# Side-chain replacements in a minibinder against IF-3

The starting design was a 66-residue minibinder that set two helices against bacterial translation initiation factor IF-3.

Target sequence (possibly a single domain): MHELNEDIHDKEIRLIGSDGEQMGIVSSEEALKIADAQGLDLVKISPQANPPVCKLMNYGKFRFEQSKREKEARKNQRVVEVKEIRMSPGIDIGDFNTKLKNAQKFIADGNRVKVSVRFRGREMAHTDIGRALLDKFAEQCAETASLDKGAKLEGRMMSIFLSPKTGK

Starting binder: EEYMSREDLEMMAFLLMYLLQELLRSGKLSPEQRREVRRQIRELYRALRRGRITYYNVEEAMFFFR

This is the structural model for those sequences.
Amino acid sequence: MHELNEDIHDKEIRLIGSDGEQMGIVSSEEALKIADAQGLDLVKISPQANPPVCKLMNYGKFRFEQSKREKEARKNQRVVEVKEIRMSPGIDIGDFNTKLKNAQKFIADGNRVKVSVRFRGREMAHTDIGRALLDKFAEQCAETASLDKGAKLEGRMMSIFLSPKTGK
Amino acid sequence: EEYMSREDLEMMAFLLMYLLQELLRSGKLSPEQRREVRRQIRELYRALRRGRITYYNVEEAMFFFR
């Protein structure tokens, strides 16, 4: 958060106009009058400068646009990074380990992974087997991934989502 | 219990500060309305700066756009 308007107590500041115009060194009191006359905020953008640098702007607009860009960047990254791995409830240990290695590689590359078990007919009587497989899968990835959503059965498909634990 | 994230609430608060300032620039407000709008902008800013923005702060500011 930046210092605004009446919170700026410096005796002198370097003032920059809304269009980037250098307006020179003025008192904070004079700068506030200029800001009010233009219907803008006085914003301290460089508190470490001597004198501090302040700019005329609509601060709410500046921060809203910044927040919107940051939210959109996170959303787009998330959409690009989902990989899917599918299993049957009768999967053998060799194939399970192969899929596990593939999932771990996707996670190491920064991707979110959807892991699912598909049930056929009579297998629906034993969905606990699929839950156990997904729990084991999640546990085996636990050092590098967090479980975003627990096992959920939707129709004949039970799924979990794994995300990389690192902030990247 | 349905919540906007704190991040979304802050984003909405910045949007309201923006729109309230534009309302002041419009020249359409009475002197009393201008004083109240300036007060709301200050309240939003203080809440945001202290990390204490609430639904109440947002609802109060939204009154000017009903």

The binder's first helix lay along the target helix bearing F64, K71 and R74 and reached the loop around target G39. Its second helix covered the target's N-terminal residues. All structures and binding effects here were computed by a prediction model, not measured in a laboratory.

Each mutant was built on and compared with the working design, meaning the best so far. Replacements are always in the binder, and IF-3 residues are marked as the target's.

## F14V, R25N and R49P

F14 rested against target M1, R63 and F64, R25 hydrogen-bonded to the target Q38 backbone, and R49 paired with target D7. Predicted binding was far weaker, and the mutant could not be placed reliably. Lost aromatic surface or a helix-disrupting proline could have been responsible.

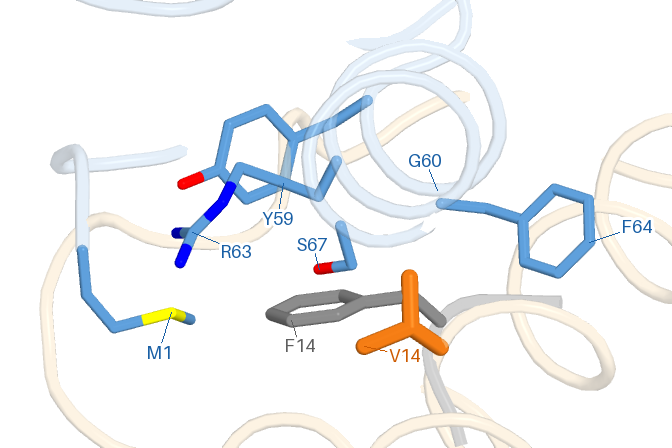
F14V overlaid on the earlier pose near target M1, R63 and F64, with the old side chain gray, the new one orange and target residues blue. In every panel, a dashed line is a polar contact in that particular model; the description keeps to bonds found in a majority of the models.

## E7Q and E22H

E7 formed a salt bridge with target R74, and E22 hydrogen-bonded to target N58. This mutant scored far below the working design. Both new residues only grazed those partners, plausibly because neither kept the carboxylate.

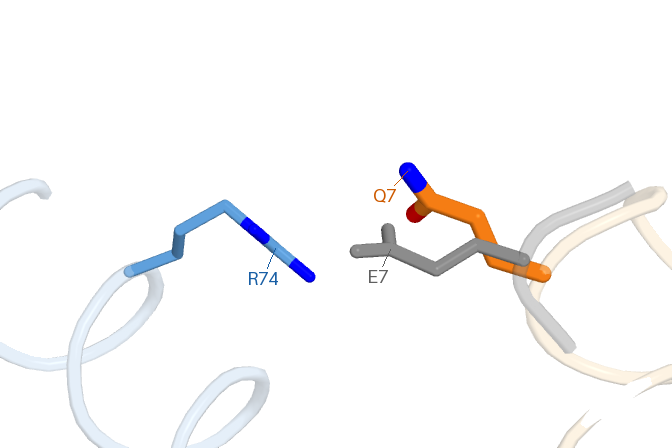
E7Q beside target R74.

## M11I and R25K

M11 lay against target F64, S67 and K68, while R25 bonded to the target Q38 backbone. Together the replacements were predicted to boost binding, and both were carried forward. I11 kept target F64 and S67, K25 only touched target G39, and binder E7 gained contact with target K71. Isoleucine may fit more snugly, but the contacts offered no clear explanation.

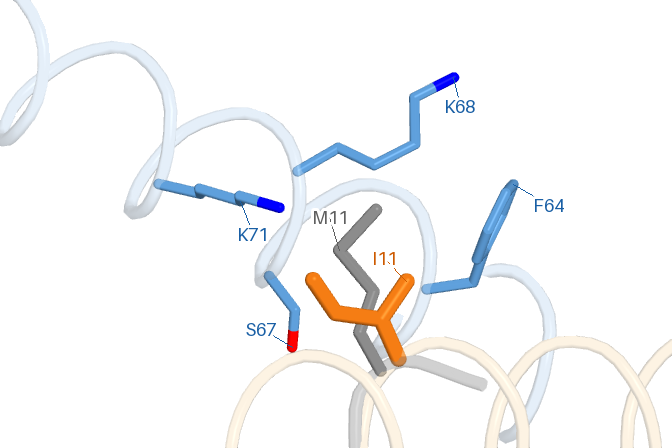
M11I with target F64, S67, K68 and K71.

## E7A, I11V and R42L

E7 and R42 formed salt bridges with target R74 and E6 respectively, and I11 touched target F64 and S67. Predicted binding was weaker. A7 and L42 made no lasting contact, and V11 reached only target F64. A new bridge from binder R46 to target D7 apparently could not compensate.

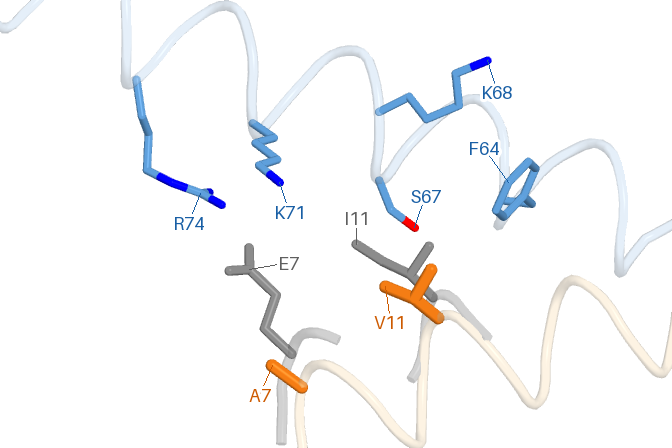
I11V and E7A facing target F64, S67, K71 and R74.

## D8S and L48Q

D8 paired with target K71, whereas L48 just brushed target M1. The mutant scored well below the working design. Q48 settled against that methionine, but S8 hardly reached the lysine and binder E22 lost its hydrogen bond. The missing charge pair was a likely cause.

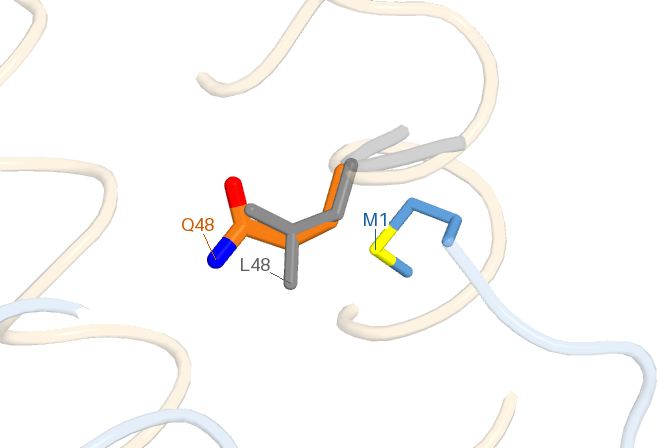
L48Q beside target M1.

## I11Q, R38N and R42N

I11 sat against target F64 and S67, while R38 and R42 bridged to target D36 and E6. Predicted binding fell sharply, with no dependable placement. Removing a hydrophobic contact and two charge pairs at once may have been too much.

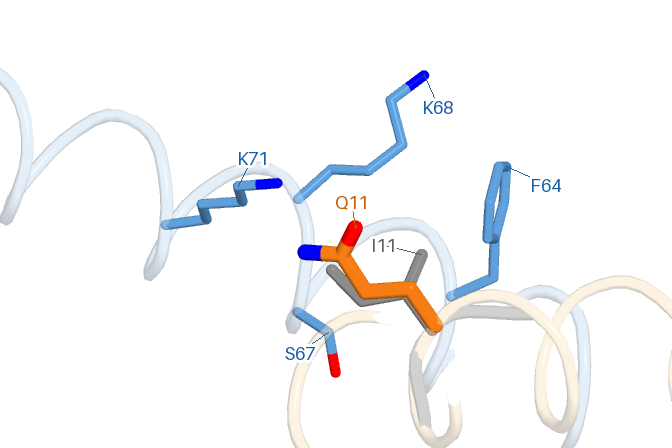
I11Q overlaid on the earlier pose near target F64 and S67.

## E7K and F14A

E7 engaged target K71 and R74, and F14 spanned target M1, R63 and F64. The pair was predicted to diminish binding greatly. K7 put a positive charge near target R74, A14 no longer reached target M1, and binder D8 lost its salt bridge. Repulsion and reduced packing probably both contributed.

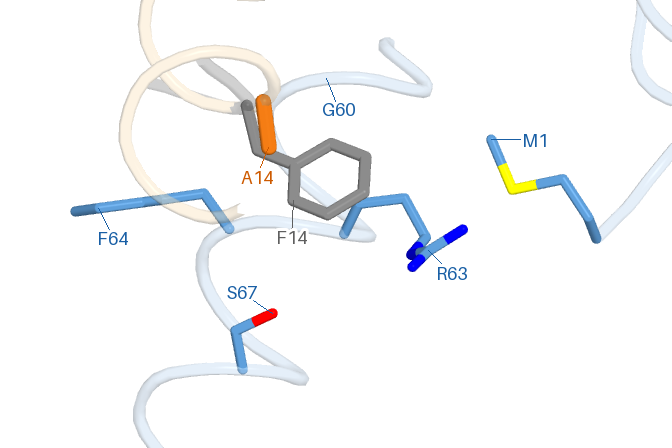
F14A among target M1, R63 and F64.

## E7Q and D8L

These neighboring acids bridged to target R74 and K71. Without them, predicted binding was much weaker. Q7 scarcely met the arginine and L8 had no stable partner, suggesting that this basic patch needs negative charge opposite it.

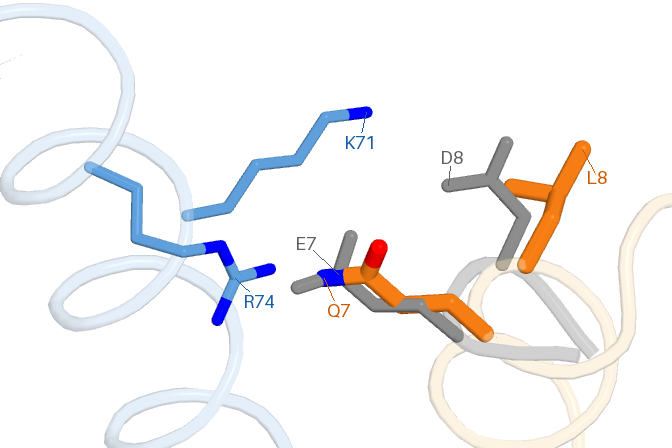
E7Q and D8L opposite target K71 and R74.

## I11L, E22I and R34Q

I11 touched target F64 and S67, E22 bonded to target N58, and R34 skimmed target D36. The mutant scored far below the working design. L11 added contact with target K68, but I22 and Q34 engaged nothing, and binder Y18 lost its backbone hydrogen bond to target N58. Loosening around that asparagine may have mattered.

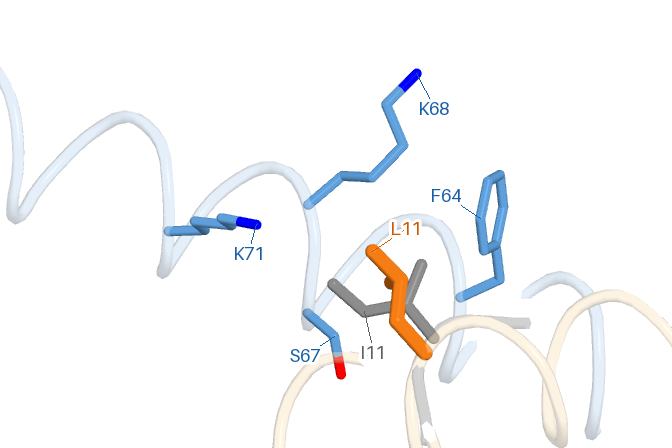
I11L with target F64, S67 and K68.

## F14D, R42K and R49Y

F14 covered target M1, R63 and F64, while R42 and R49 paired with target E6 and D7. These replacements were predicted to diminish binding sharply. D14 gained a salt bridge to target R63 and a hydrogen bond to target S67, yet both arginine bridges disappeared. The new polar contacts apparently could not repay the loss of the ring and those bridges.

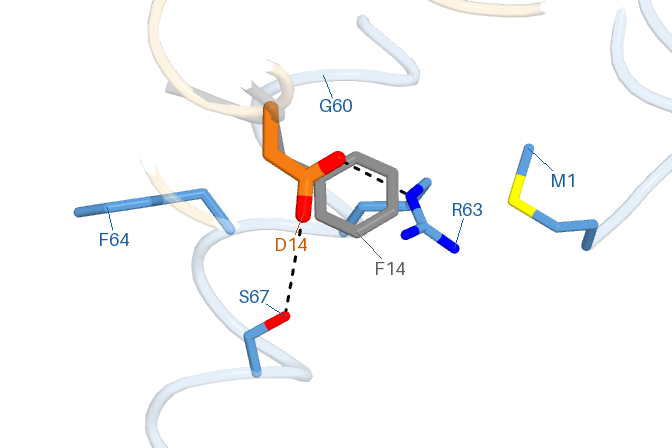
F14D near target R63, F64 and S67.

## E7F, I11N and Y18H

E7 paired with target R74, I11 touched target F64 and S67, and Y18 lay over target G60 and K61. Predicted binding was far weaker. N11 and H18 added hydrogen bonds to target S67 and N58, but F7 only leaned on target K71. The lost salt bridge and greater polarity at position 11 were plausible costs.

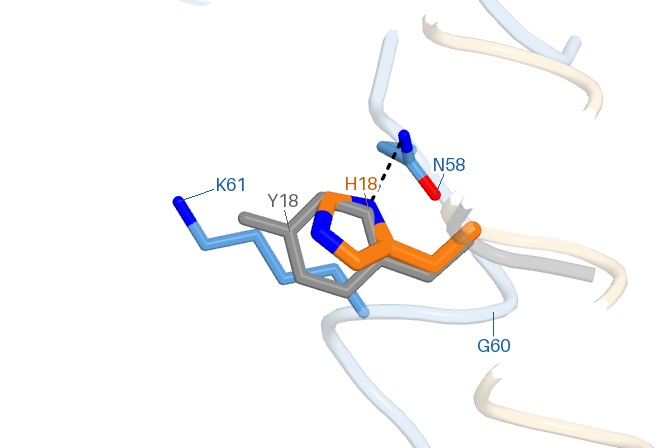
Y18H beside target N58, G60 and K61.

## F14V, L15H and R42Y

F14 and L15 both contacted target F64, and R42 bridged to target E6. The mutant scored far below the working design and found no convincing position. Thinner packing around target F64 was one possible reason.

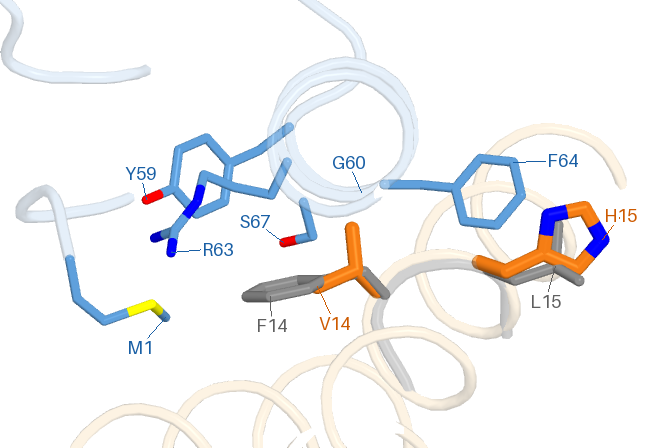
F14V and L15H overlaid on the earlier pose around target F64.

## I11M, L15K and Y45R

I11 and L15 flanked target F64. Y45 nestled against target M1, L4 and Y59 and hydrogen-bonded to the backbone of target H2 and L4. Predicted binding was much weaker. M11 and K15 still touched target F64, while R45 traded the backbone bonds for salt bridges to target E6 and D41. That exchange, along with the reversal of M11I, may explain the drop.

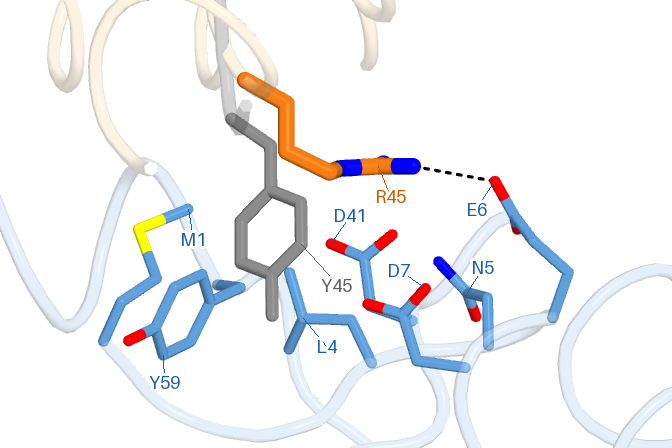
Y45R among target M1, L4, E6 and D41.

## F14L and Y45R

Both aromatic rings touched target M1, with F14 also reaching target F64 and Y45 bonding to the target's N-terminal backbone. The mutant scored far lower, and its placement was uncertain. The two rings may anchor the helices together on the target.

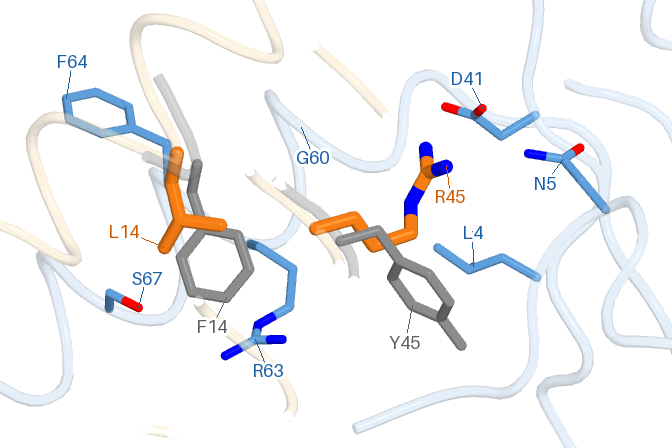
F14L and Y45R with target L4, D41, R63 and F64.

## Q21R, K25Q and V37A

Q21 hydrogen-bonded to the target G39 backbone, K25 rested on that glycine, and V37 had no regular target contact. Predicted binding was stronger, so this mutant became the working design. R21 formed a salt bridge with target D41, and Q25 bonded to the target Q38 backbone and touched target L40, while A37 stayed uninvolved. A better grip on this loop probably outweighed losing the bonds from binder E22 to target N58 and binder R38 to target D36.

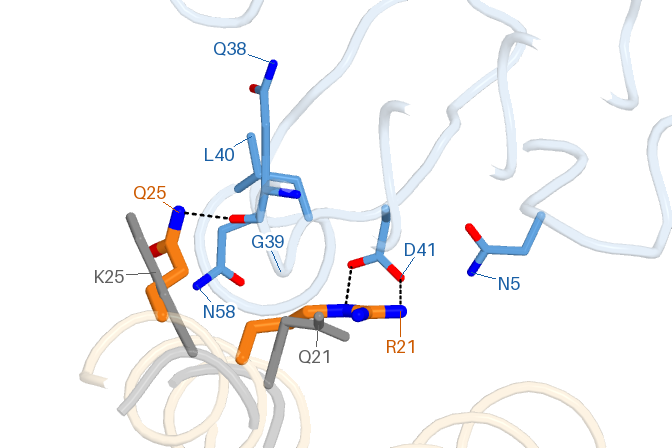
Q21R and K25Q along target Q38, G39, L40 and D41.

## F14Y, R21K and L24I

F14 met target M1, R63 and F64, R21 lay along the target loop and paired with target D41, and L24 grazed target G39. This mutant scored below the working design. Y14 added a hydrogen bond to target R63, and I24 lost touch. K21 kept the salt bridge but not the packing, and binder Q25 lost its backbone bond, suggesting that arginine supplied more than charge.

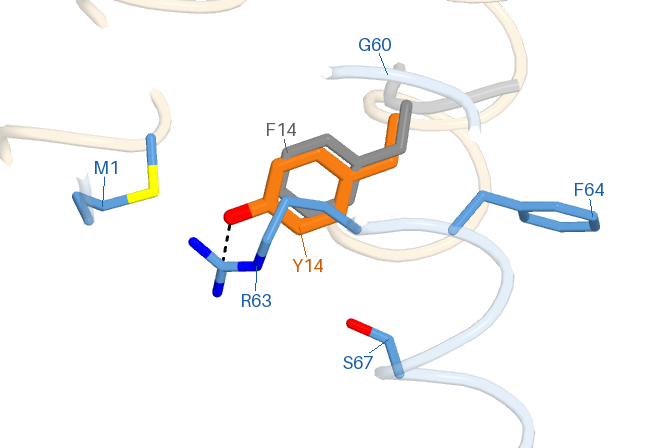
F14Y near target M1, R63 and F64.

## Y18Q and R21Y

Y18 covered target G60 and K61, and R21 bridged to target D41. The replacements were predicted to diminish binding severely, leaving no trustworthy pose. Tyrosine could not supply the charge pair, a possible but unisolated cause.

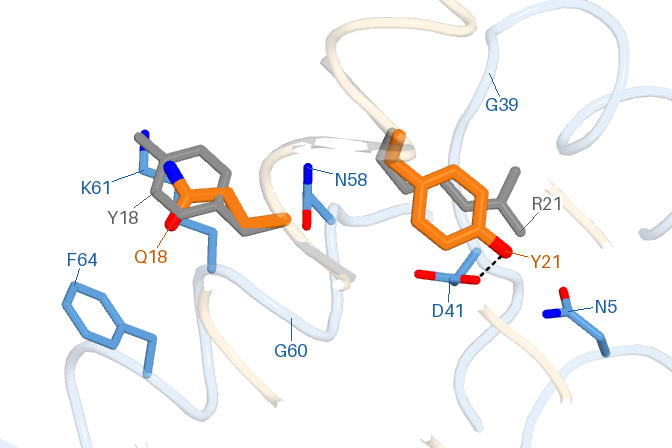
R21Y and Y18Q near target D41, N58, G60 and K61.

## Y18A, L48I and R66Q

Y18 touched target G60 and K61 and made a backbone hydrogen bond to target N58. L48 brushed target M1, and R66 had no consistent partner. Predicted binding was essentially unchanged, and the mutant was not kept. A18 preserved the tyrosine's contacts and I48 rested on target M1, so the ring at 18 seemed dispensable in this combination.

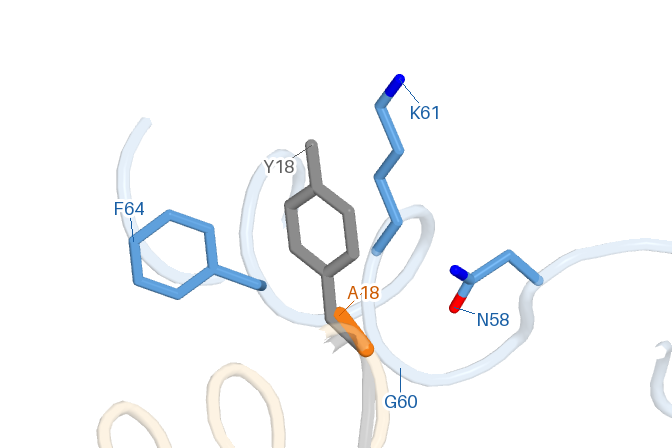
Y18A beside target N58, G60 and K61.

## L15K and L48I

L15 lay against target F64, and L48 only skirted target M1. The mutant scored about level with the working design, which was retained. I48 met the methionine and K15 still touched the phenylalanine, presumably through the hydrocarbon part of its side chain.

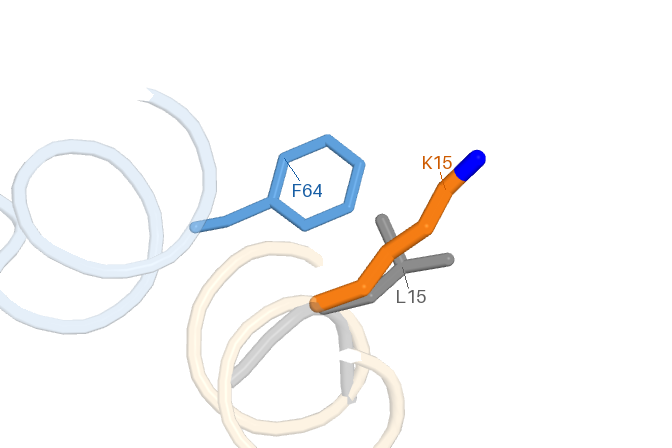
L15K beside target F64.

## The final design and what IF-3 wants

The best design differed from the start by M11I, Q21R, R25Q and V37A. It had stronger predicted binding and a confidently modelled interface.

Final binder: EEYMSREDLEIMAFLLMYLLRELLQSGKLSPEQRREARRQIRELYRALRRGRITYYNVEEAMFFFR

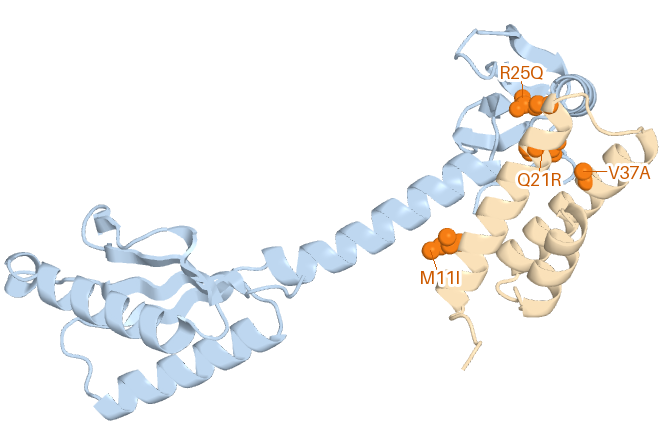
The final complex, with the target pale blue, the binder pale orange and side chains that differ from the start as orange spheres.

Replacements always came in groups, so individual preferences remain inferences. The predictions favored acids at binder positions 7 and 8, opposite target R74 and K71, with I11 and F14 against target F64. They also favored Y45 on the target's N-terminal backbone and R49 paired with target D7. At the target's Q38 to D41 stretch, R21 and Q25 did best, combining charge, packing and a backbone hydrogen bond. Positions 15, 18 and 48 looked more forgiving, accepting lysine, alanine and isoleucine respectively.

The predictions argued against neutralizing or reversing the acidic pair, and against giving up the rings at 14 and 45, even for new salt bridges.